# Editing a minibinder against a 4'-phosphopantetheinyl transferase domain

The target was a 4'-phosphopantetheinyl transferase domain-containing protein from Oscillospiraceae, possibly just one domain of it. Its binding site combined helices bearing hydrophobic and charged side chains with neighbouring strands and loops.

Target sequence: MSEVVVSLFHVRDERTVQSRIEEAVEDYSRTYKTEYSQVKLLYESGGKPYLESRAVELSISHSGELWGCALSKKPVGLDIQLIREKGVCSVAKRFFHPEEYRYLQETGFSDFFSLWTAKESYVKFTGEGITDGFSAFSVVDSQGLLSSVNGAELKLIPFLPEYRICVCTERIGSLIIRDKREKR

Starting binder, 63 residues: MKKTYTKQQLKFLIEAYVIKLHFKDDAVYNDPDFTFDDEYDEMAAYVEKYGVEAFLKKYSPLL

All structures and binding outcomes here were predictions, with no measured affinities behind them. Each mutant was made from the baseline, the best binder so far, and compared with it. Edited residues always belonged to the binder.

## His22Arg and Glu53Asp

His22, in helix 1, lay against target Lys86 and Gly87 and hydrogen-bonded to the Lys86 backbone. Glu53, in helix 4, touched target Ser45. The mutant ranked about level with the baseline and was set aside. Arg22 only grazed Lys86, as Asp53 did Ser45, suggesting that the original contacts contributed little.

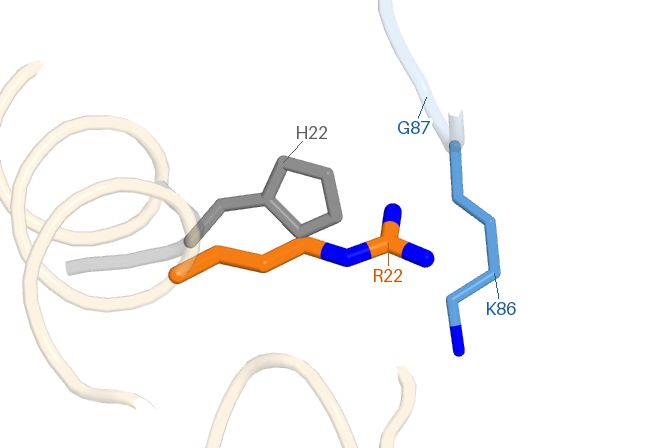
His22Arg beside target Lys86 and Gly87, with the old side chain gray, the new one orange and target residues blue. Here and below, any dashes link polar atoms that lie close in one sampled model; the text goes by what most predictions agree on, which may be fewer bonds.

## Leu56Trp

Leu56, in helix 4, rested on target Gly46. Predicted binding was essentially unchanged with tryptophan, so leucine stayed. The larger ring met the same glycine, apparently finding nothing more to grip.

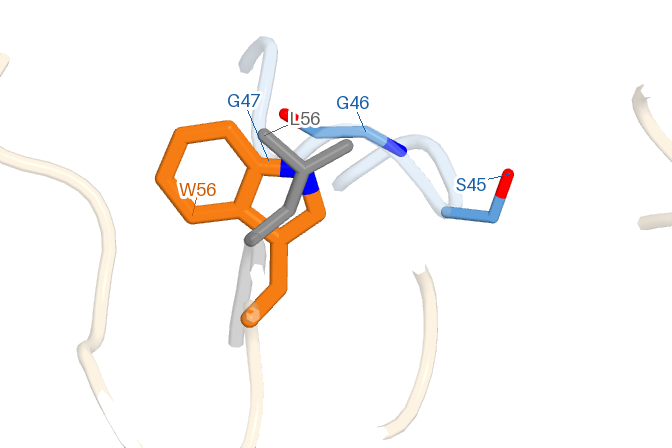
Leu56Trp near target Ser45, Gly46 and Gly47.

## Ile19Met and Tyr29Lys

Ile19, in helix 1, sat among target Val91, Phe95, Trp116 and Phe134. Tyr29, in helix 2, packed against target Arg84 and Lys86 and hydrogen-bonded to the backbone of Glu85 and Lys86. The mutant was predicted to bind far more weakly. Methionine kept isoleucine's partners, whereas lysine retained only Arg84. The lost loop contacts were the likelier cause, although the edits were not separated.

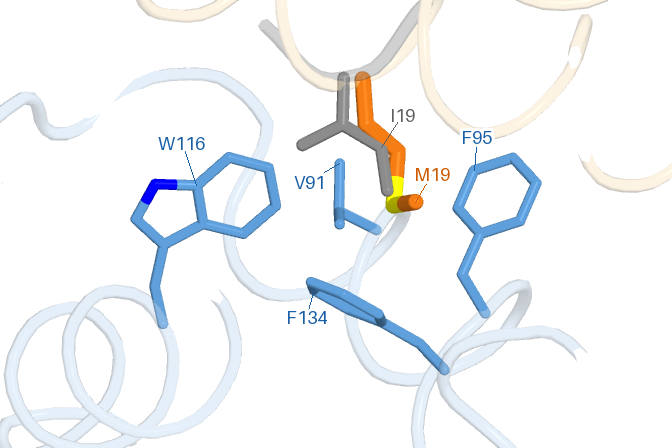
Ile19Met among target Val91, Phe95, Trp116 and Phe134.

## His22Ser

His22, which touched target Lys86 and Gly87, was next replaced alone. The mutant ranked higher and became the baseline. Serine made no steady target contact, while binder Phe23 now reached target Gly87 and binder Ser60 reached target Gly47. Other contacts were lost, however, and these shifts did not clearly explain the gain.

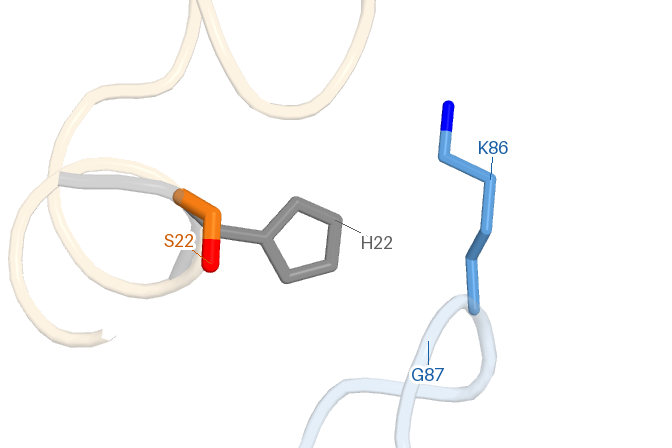
His22Ser beside target Lys86 and Gly87.

## Phe36Leu and Lys57Asp

Phe36, in helix 3, leaned on target Arg94 and Phe95, and Lys57, in helix 4, brushed target Ser45 and Gly46. Together the edits were predicted to impair binding. Leucine kept phenylalanine's partners and added target Ser90 and Val91, while aspartate had no stable contact. Either the lost ring or the charge reversal could have been responsible.

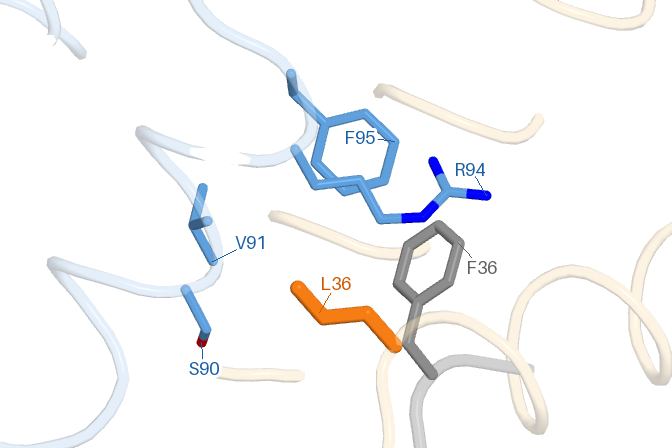
Phe36Leu with target Ser90, Val91, Arg94 and Phe95.

## Ser22Tyr and Leu63Asp

Ser22 had no steady partner, and the binder's last residue, Leu63, lay against target Lys48. This mutant was predicted to bind more tightly, and both edits entered the baseline. Tyrosine settled on target Gly87, and aspartate lightly touched target Ile60, Ser61 and Lys124. Ring packing or attraction to Lys124 may have helped, but neither edit was tested alone.

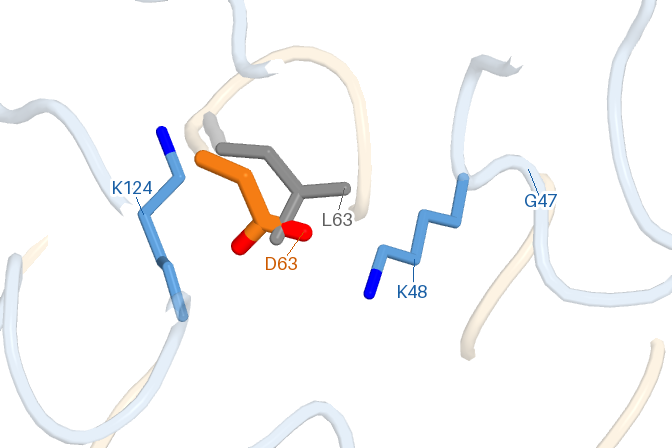
Leu63Asp near target Gly47, Lys48 and Lys124.

## Tyr29Arg

Tyr29 held the target loop from Arg84 to Lys86 through packing and hydrogen bonds. Replacing it with arginine was expected to hurt binding. The main-chain bond to Lys86 survived, but the side-chain hydrogen bonds and Lys86 packing vanished. Losing the ring probably mattered, as did placing a positive charge beside Arg84.

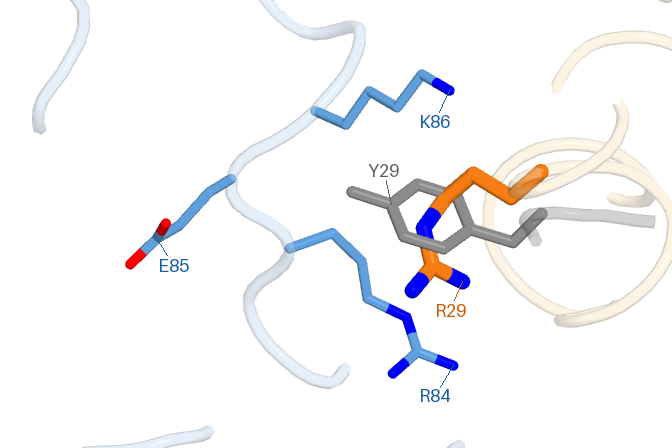
Tyr29Arg beside target Arg84, Glu85 and Lys86.

## Tyr29Glu and Phe36Tyr

Tyr29 lay along that same loop, while Phe36 now rested on target Val91 and Phe95. The mutant ranked far lower. Glutamate formed a salt bridge with target Arg84 but lost the Lys86 packing, and Tyr36 kept only Val91. A complementary charge apparently could not offset the combined losses.

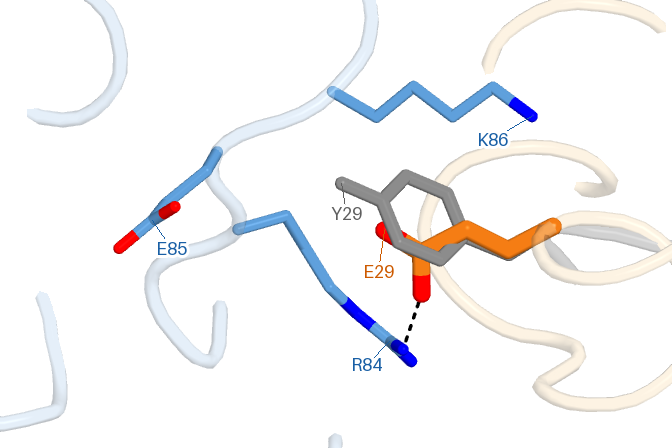
Tyr29Glu beside target Arg84, Glu85 and Lys86.

## Phe23Thr and Asp37Trp

Phe23, in helix 1, nestled among target Arg84, Val91, Phe112 and Phe113, its backbone hydrogen-bonding to Gln81 and Arg84. Asp37, in helix 3, formed a salt bridge with target Arg94. The mutant was predicted to bind far worse. It could not be placed reliably, so its contacts were unknown. Emptying a hydrophobic pocket, breaking the salt bridge or both might have accounted for this.

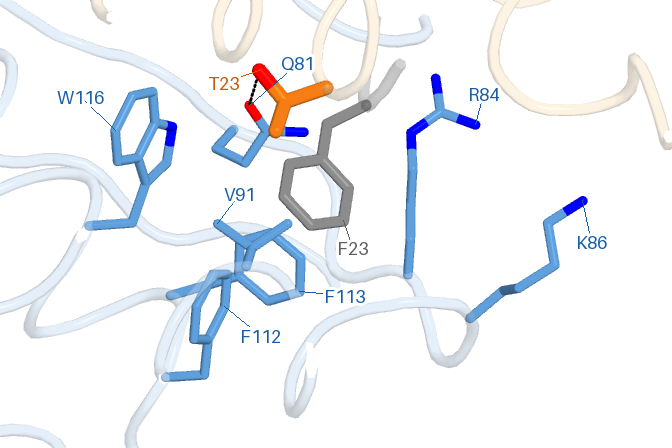
Phe23Thr with target residues including Arg84, Val91, Phe112 and Phe113.

## Lys24Asn

Lys24, in helix 1, paired with target Asp79 and hydrogen-bonded to the backbone of target His62. The mutant was predicted to bind more weakly. Asparagine bonded to target Ser63 and Gln81 instead, but a short, neutral amide seemed a poor substitute for the salt bridge.

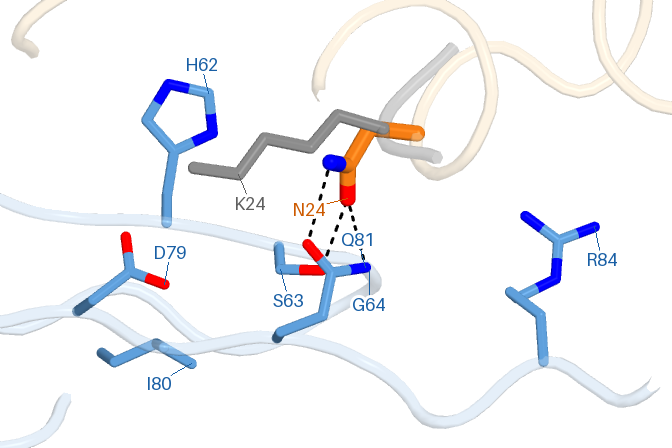
Lys24Asn with target residues including His62, Ser63, Asp79 and Gln81.

## Phe23Leu and Asp26Gln

Phe23 occupied the pocket by target Phe112 and Phe113, and Asp26, in helix 2, formed a salt bridge with target Arg84. The edits were predicted to impair binding severely. No dependable bound structure emerged. Leucine may have been an inadequate replacement for the ring, though the lost charge was an equally possible cause.

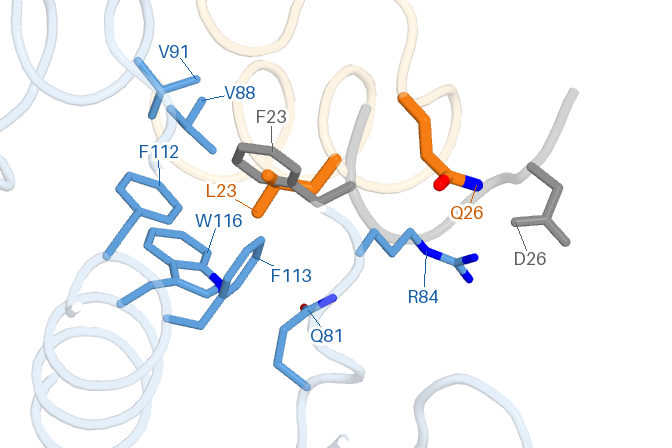
Phe23Leu and Asp26Gln with target residues including Arg84, Val91, Phe112 and Phe113.

## Tyr29Phe and Ser60Ala

Tyr29 offered its ring and hydroxyl to the target's Arg84 loop, and Ser60, in helix 4, touched target Gly47. The ranking hardly moved, and the baseline stood. Phenylalanine packed along target Arg84, Glu85 and Lys86 and kept the main-chain bond, while alanine still met Gly47. Set against the charged replacements, this suggested that the ring mattered more than its hydroxyl.

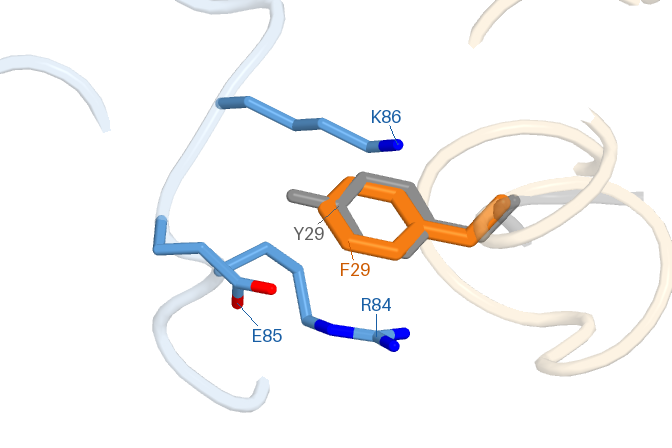
Tyr29Phe beside target Arg84, Glu85 and Lys86.

## Ile19Trp

Ile19 contacted target Val91, Phe95, Trp116 and Phe134. The tryptophan mutant was predicted to bind about equally well and was not kept. Its ring exchanged Trp116 and Phe134 for target Gly87 and Ser90, perhaps an even trade of packing surfaces.

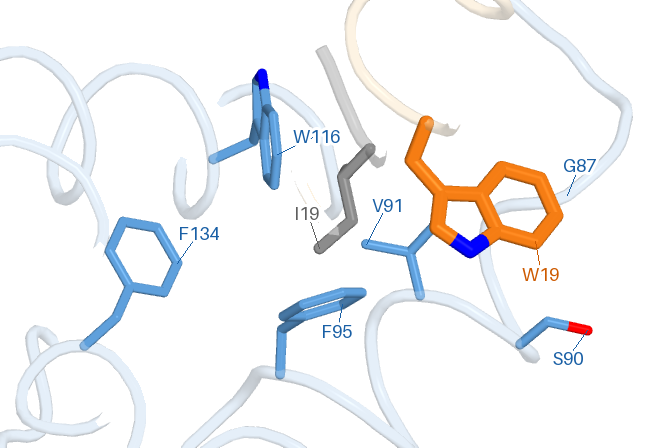
Ile19Trp among target Gly87, Ser90, Val91, Phe95, Trp116 and Phe134.

## Lys20Asn

Lys20, in helix 1, lay against target Trp116 and formed a salt bridge with target Glu120. The mutant ranked lower. Asparagine managed only a hydrogen bond to Glu120. Lysine probably suited this spot because it supplied both a long hydrocarbon stem and a positive tip.

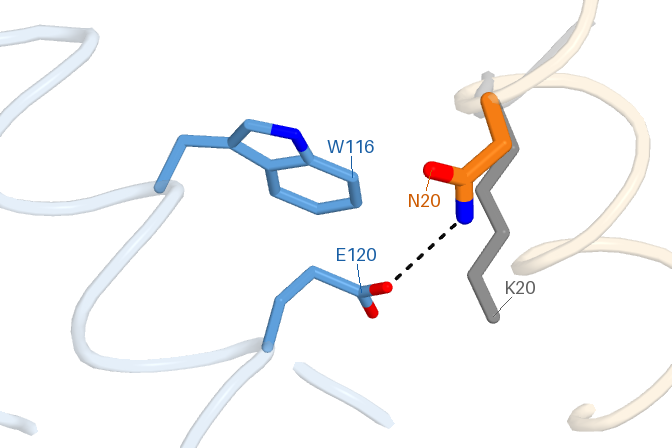
Lys20Asn beside target Trp116 and Glu120.

## Ile19Met and Tyr29Glu

Ile19 sat in the hydrophobic patch around target Phe95, and Tyr29 covered target Arg84 and Lys86. This pairing was expected to hurt binding greatly. Methionine again preserved its position's contacts, while glutamate paired with Arg84 but gave up the Lys86 packing. The missing ring was again implicated, though a cost from methionine could not be excluded.

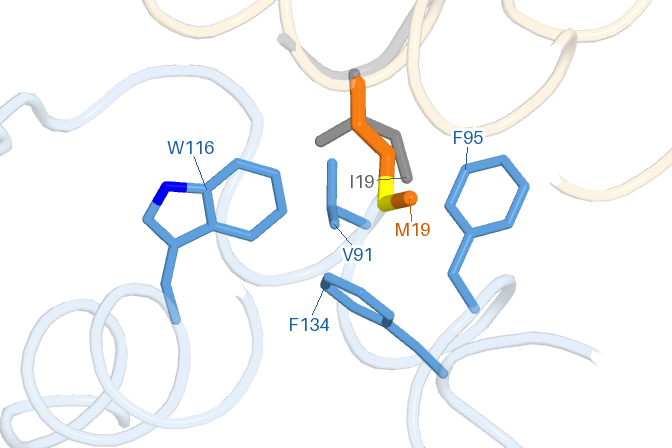
Ile19Met with target Val91, Phe95, Trp116 and Phe134.

## The final design and what the target wants

The best design carried His22Tyr, reached by way of serine, and Leu63Asp. It ranked higher than the start, and its interface was modelled with confidence.

Final binder: MKKTYTKQQLKFLIEAYVIKLYFKDDAVYNDPDFTFDDEYDEMAAYVEKYGVEAFLKKYSPLD

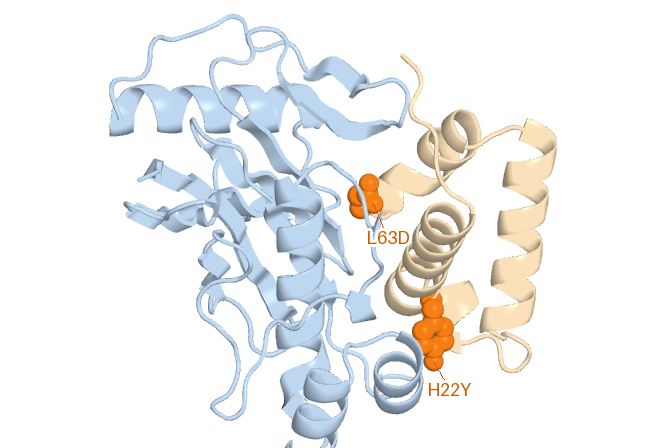
The final complex, with the target pale blue, the binder pale orange and the side chains changed by His22Tyr and Leu63Asp as orange spheres.

The predictions favored an interface built on binder helices 1 and 2. Single edits supported long, positive side chains at positions 20 and 24, facing target Glu120 and Asp79 respectively. Position 29 appeared to need an aromatic ring against the target's Arg84 loop, while hydrophobic position 19 accepted isoleucine or tryptophan. Binder Phe23, Asp26, Phe36 and Asp37 also seemed worth keeping, although that evidence came only from paired edits.

Predicted gains came from serine at binder position 22, and then from tyrosine there together with aspartate at 63. The changes to avoid were a charged residue at 29, asparagine at 20 or 24, and removal of the Phe23 ring along with a salt bridge to target Arg84 or Arg94.